# Mutating a minibinder against a KaiC-like domain-containing protein from Methanoplanus

Target sequence: MVQYLMNSTEIVTDEESIVLYFSEPEKGRATNTDIIHNCIGKGYRVIVVTNNFPSKVLEKLYVKNGINPDEVFFIDQVTSFGGGSSVKSDGNHIMIRSPQDLTGLSMAFSDVMKKFSGDKIFILFDSLSTMLIYLPSDKVVKFMHFITTKLRTLEESGAILAVKGGLDPMLYSQVGSLVDEIVDIG

Starting binder: QKEEKFRILDALIQILFILQVLMVKIADDDDDDDDDDDDDVFDALFEMYEMVEDIILKIAAKLSQ

Structure prediction before any mutation:
Amino acid sequence: MVQYLMNSTEIVTDEESIVLYFSEPEKGRATNTDIIHNCIGKGYRVIVVTNNFPSKVLEKLYVKNGINPDEVFFIDQVTSFGGGSSVKSDGNHIMIRSPQDLTGLSMAFSDVMKKFSGDKIFILFDSLSTMLIYLPSDKVVKFMHFITTKLRTLEESGAILAVKGGLDPMLYSQVGSLVDEIVDIG
Amino acid sequence: QKEEKFRILDALIQILFILQVLMVKIADDDDDDDDDDDDDVFDALFEMYEMVEDIILKIAAKLSQ
């Protein structure tokens, strides 16, 4: 059952919940950091999948907002794609060739879920809207179905970020049917 | 015209790519300092990225109609 939260900037990080957040474009950064702040405070193992901002950029954003980036594990689809020199994979990062590489992303996701299987995991996908820049909507929906099914099977939590105006009504309905709550940040 | 919109879309995606590279370079150079000018540039690049991405998404939505 999908629940729509009216007129709220409220962050929902309940255990075993998968939440879709919509925001105006200028609120995406704050939504990301607010979710991560909340999850770290609740003792989650926090995983950030980023296809819009390189993980180095998110680390700087997190430091500016009082978040220790060493407490966040990144699956980074951007740095290798955007730069000639890529950041090497290390203890807190997995680098994916490009935002179009769903096979690599699926493998990285499975590896991370196994790596942290003893922890309470929260995974943030930033963003669904950016996936649509690089991928056909049918592939995006299939991937979101895979991820949400896997999270539910493993009894883990997550959030999916999207900006307003970038989704057609059918895609909104399809992805919305995969999550527990939809939150309109405004 | 659809063909012109696809060409514009490709150009805007290239601009996103450039912005991503610039943001990484500034994040790499700004390790530990109290110079707020680099933070202002960093924030401006974020705003530019968000604006360009919003335009891309709006164009893509029109093409799918």

All structures and binding effects here are computed predictions that only experiments could confirm.

## Round 1: D to G at position 32

Binder loop residue D32 had no stable contact with the target. The mutant ranked about level with the starting design, which remained the reference. G32 made no lasting contact either, which probably explains the indifference.

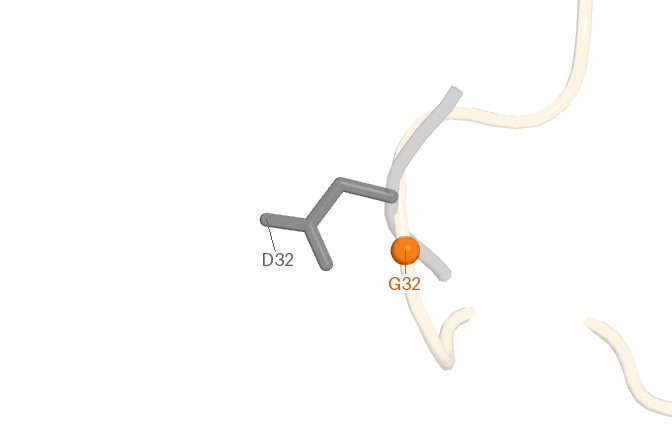
D to G at binder position 32, with the old side chain gray, the new one orange, and no target residue (otherwise blue) near enough to draw. Only one of the repeated predictions is pictured each time, with dashes for its possible hydrogen bonds; the discussion ignores those that don't recur across predictions.

## Round 2: M to L at position 23

M23, in the binder's first helix, rested against target F53 and V57. Leucine was predicted to bind worse and was dropped. The mutant could not be placed reliably on the target; branched leucine may have fitted less easily than flexible methionine in this design.

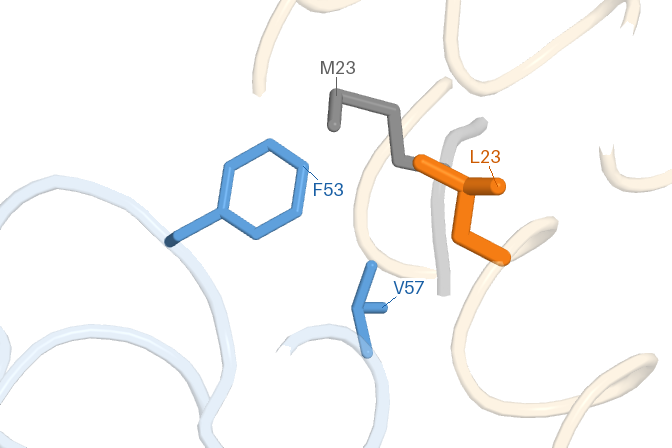
M to L at binder position 23, with target F53 and V57.

## Round 3: L to F at position 57, A to M at position 60

In the binder's second helix, L57 touched target S129 and I133, while A60 had no regular partner. Predicted affinity increased greatly, and the pair entered the reference. F57 kept the old contacts and added target T130, V163 and G166, while M60 reached L132 and I133. Larger hydrophobic side chains probably covered more surface, though their separate contributions are unknown.

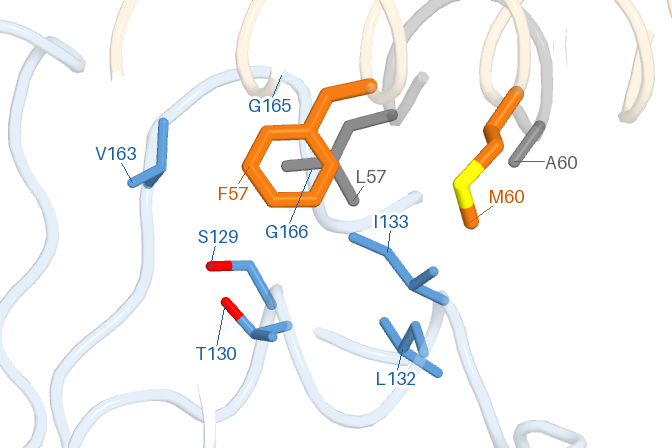
L to F at binder position 57 and A to M at 60, with target S129, T130, L132, I133, V163, G165 and G166.

## Round 4: Q to Y at position 20, V to Y at position 24, I to M at position 56

Binder Q20 hydrogen-bonded to the target's N52 backbone and touched P54 and V78. Binder V24 also met target P54, and binder I56 met target I133. The triple mutant ranked far lower and was discarded. Its placement was uncertain; the bulky tyrosines may have crowded the surface around P54, but no mutation was isolated.

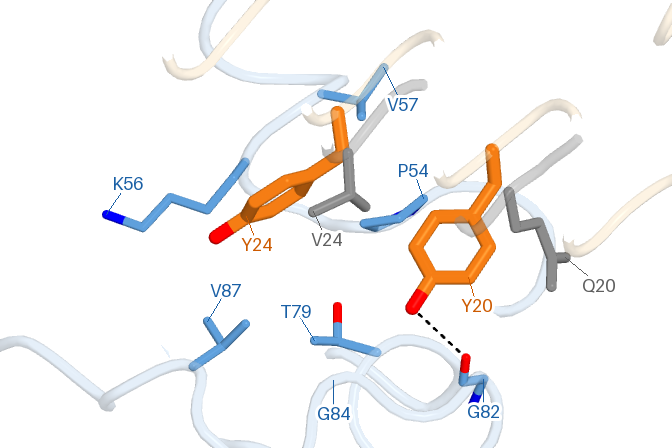
Q to Y at binder position 20 and V to Y at 24, with target residues including P54, K56, V57 and T79.

## Round 5: E to K at position 50

E50, in the binder's second helix, formed a salt bridge with target R29. Lysine was far inferior by the score, so glutamate stayed. K50 still touched R29, but the bridge vanished, as did binder contacts with target K60, L61 and K64. Turning attraction into repulsion between positive charges was the likely cause.

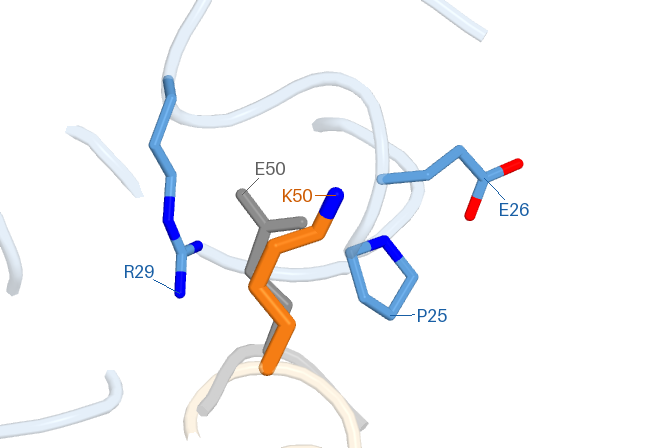
E to K at binder position 50, with target P25, E26 and R29.

## Round 6: I to F at position 13, F to Q at position 57

Binder I13 lay against target I133, and binder F57 covered the target patch from S129 to G166. This pair ranked far worse and was rejected. No dependable binding arrangement emerged. Extra bulk at 13 or the loss of the ring at 57 could have been responsible.

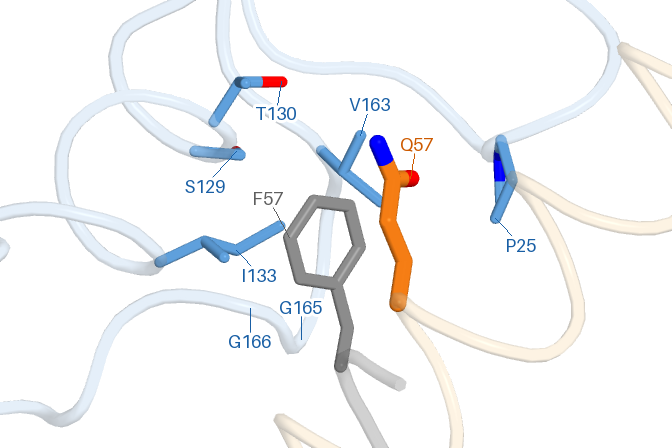
F to Q at binder position 57, with target residues including S129, I133, V163 and G166.

## Round 7: F to L at position 46

F46, in the binder's second helix, contacted target R29, F53, V57 and L61. Predicted affinity hardly moved, and the reference kept F46. Leucine held only R29 and F53, while binder F17 gained target Y134. A smaller hydrophobic side chain apparently sufficed.

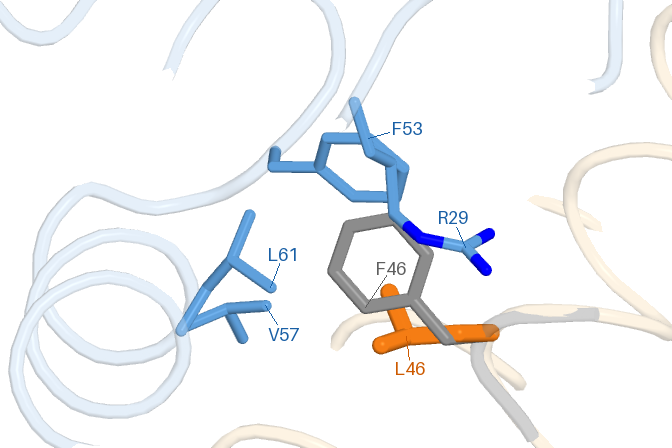
F to L at binder position 46, with target R29, F53, V57 and L61.

## Round 8: D to E at position 43

D43, in the binder's second helix, formed a salt bridge with target K64. The glutamate variant ranked higher and became the reference. The longer side chain paired with target R29 instead, and binder Q20 gained hydrogen bonds to the target's N51 backbone and Y134 while losing P54. The benefit may have come from this wider adjustment rather than the bridge itself.

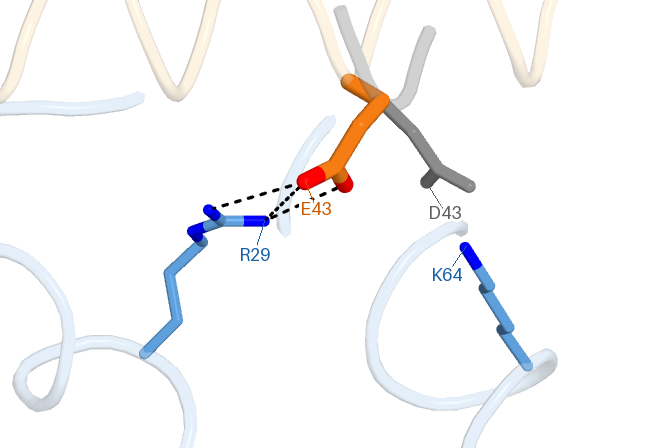
D to E at binder position 43, with target R29 and K64.

## Round 9: Y to I at position 49, M to L at position 60

Binder Y49 lay against target N52 and F53, and binder M60 against target L132. Predicted affinity decreased, so neither mutation was kept. I49 retained only F53, and L60 met I133 instead of L132. Either shorter side chain may have left useful surface uncovered.

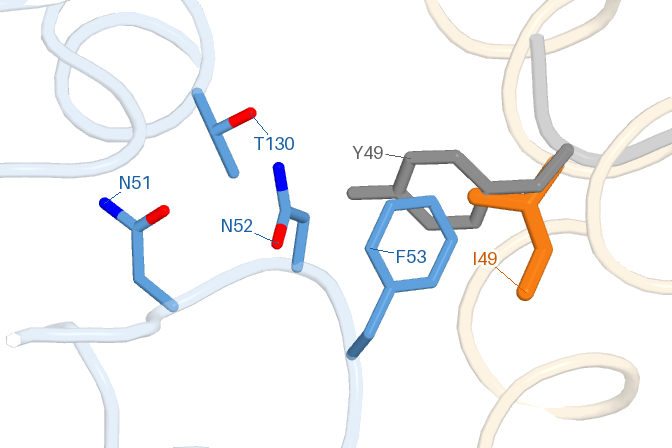
Y to I at binder position 49, with target N51, N52, F53 and T130.

## Round 10: I to F at position 13

I13, in the binder's first helix, still touched target I133. Phenylalanine alone was predicted to bind far worse and was dropped. The complex could not be modelled with confidence, suggesting too little room for a ring. This mutation could therefore explain round 6, leaving the effect of glutamine at 57 unresolved.

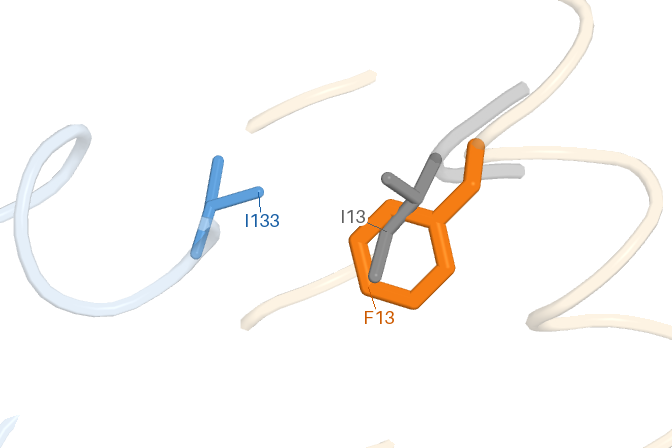
I to F at binder position 13, with target I133.

## Round 11: M to L at position 23, V to L at position 24

Binder M23 now touched target F53 and P54, and binder V24 touched target P54, T79 and G82. The pair ranked about the same, leaving the reference unchanged. L23 met target F53 and V57, and L24 met P54 and K56. Given round 2, tolerance for leucine at 23 seemed to depend on the surrounding binder residues.

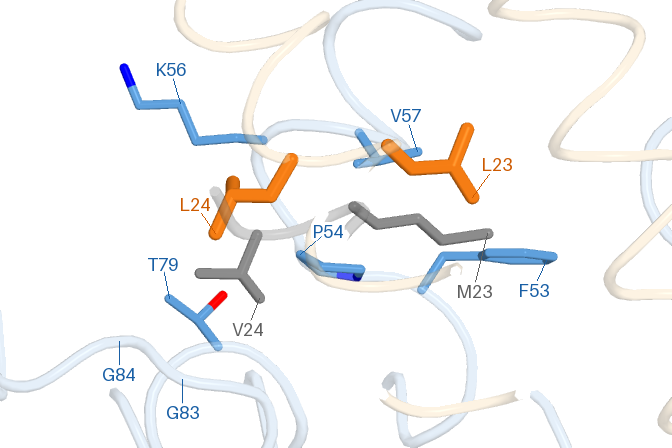
M to L at binder position 23 and V to L at 24, with target residues including F53, P54, K56 and V57.

## Round 12: V to L at position 21, M to V at position 60

Binder V21 sat against target G82, and binder M60 against target L132. The mutant ranked much lower and was set aside. L21 had no stable contact, V60 only grazed L132, and binder Q20 lost its hydrogen bonds to target N51 and Y134. Valine was plausibly too short, although position 21 may share the blame.

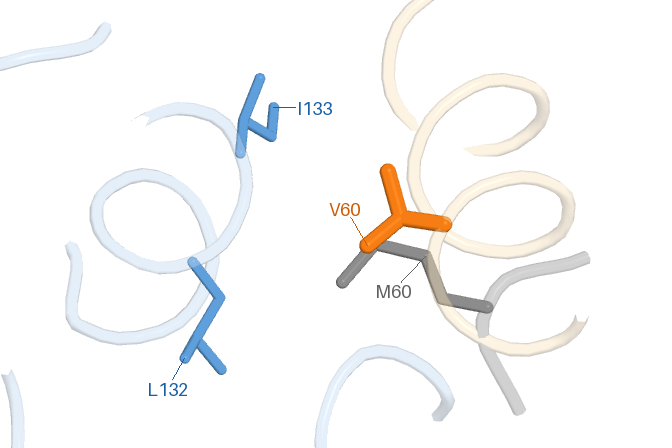
M to V at binder position 60, with target L132 and I133.

## Round 13: E to R at position 43

Binder E43 formed a salt bridge with target R29. Reversing its charge left predicted affinity essentially unchanged, and E43 stayed. R43 had no persistent partner and perhaps avoided repulsion by turning toward solvent. This bridge thus appeared dispensable.

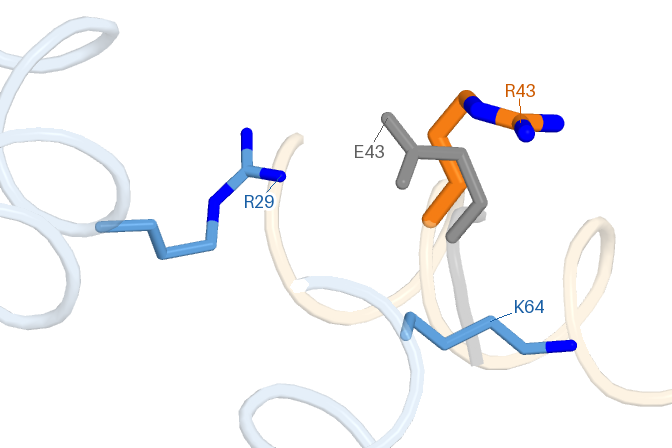
E to R at binder position 43, with target R29 and K64.

## Round 14: I to L at position 13, D to S at position 30, M to I at position 60

Binder I13 touched target I133, loop residue D30 formed a salt bridge with target K60, and binder M60 touched target L132. The combination was far inferior by the score and was discarded. L13 only brushed I133, S30 replaced the bridge with a hydrogen bond, and I60 shifted to I133. Any of these changes could have contributed.

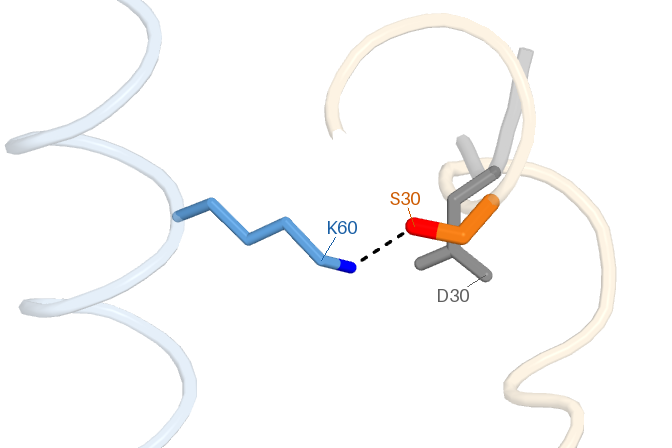
D to S at binder position 30 beside target K60, with the old binder overlaid on the new pose.

## Round 15: V to Q at position 21, V to L at position 24, F to M at position 42

Binder V21 touched target G82, binder V24 touched target P54, T79 and G82, and binder F42 touched target V57 and K60. The mutant was predicted to bind better, and all three changes joined the reference. Q21 kept G82, L24 kept P54 and M42 kept V57. Binder F17 gained target G82, and binder M23 and A27 gained target V57, but binder Q20 lost its bonds to target N51 and Y134. The helices may have settled more favorably, though the contacts offer no clear explanation.

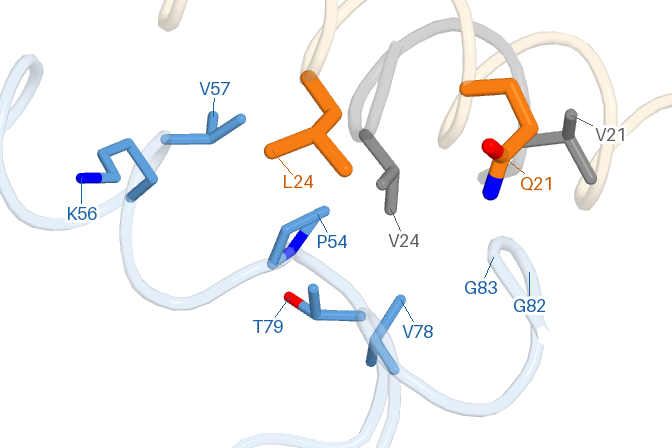
V to Q at binder position 21 and V to L at 24, with target residues including P54, V78, T79 and G82.

## Round 16: I to T at position 15, D to K at position 31, Y to F at position 49

Binder I15 and D31 had no regular target partners, while binder Y49 lay against target N52 and F53. The ranking barely changed, and the reference stood. T15 and K31 remained out of contact, and F49 kept the same partners, suggesting that tyrosine's hydroxyl was unnecessary.

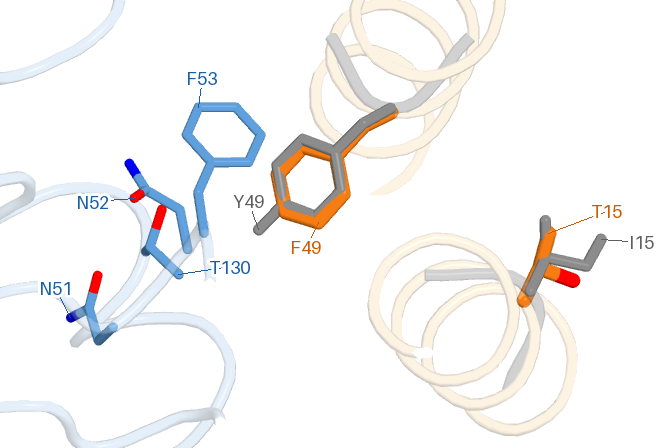
I to T at binder position 15 and Y to F at 49, with target N51, N52, F53 and T130.

## The final design

The best design came from round 15 and also carried the mutations of rounds 3 and 8. It ranked far better than the start, with a confidently predicted interface.

Final binder: QKEEKFRILDALIQILFILQQLMLKIADDDDDDDDDDDDDVMEALFEMYEMVEDIIFKIMAKLSQ

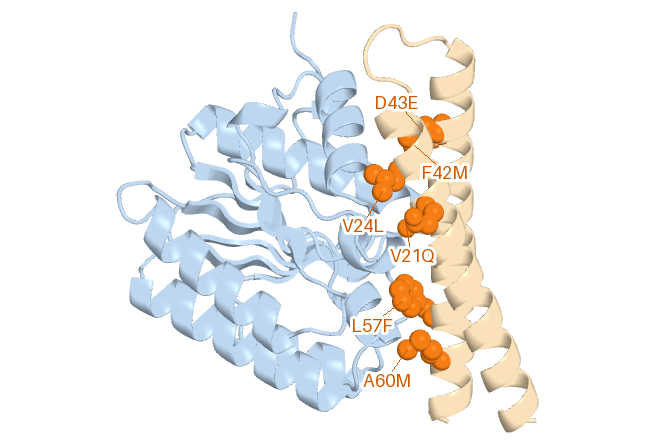
The final complex, with the target pale blue, the binder pale orange and the changed side chains as orange spheres.

## What this target wants from a binder

The predictions favored large hydrophobic side chains, F57 and M60 together, over the target's S129, L132, I133 and V163. Every design that replaced M60 with a branched residue ranked lower, though always alongside other mutations. They also favored isoleucine at binder position 13 against target I133, and glutamate at 50 facing target R29.

Around target N52, F53, P54 and V57, the preferred design used Q20 for a backbone hydrogen bond and M23, L24, M42, F46 and Y49 for packing. Leucine was tolerated at 46, and phenylalanine at 49. Binder F17 and Q21 covered target G82. Position 43 preferred glutamate to aspartate but also accepted arginine, while 15, 31 and 32 seemed permissive.

The predictions argued most directly against phenylalanine at binder position 13 and lysine at 50, and less conclusively against tyrosines at 20 and 24.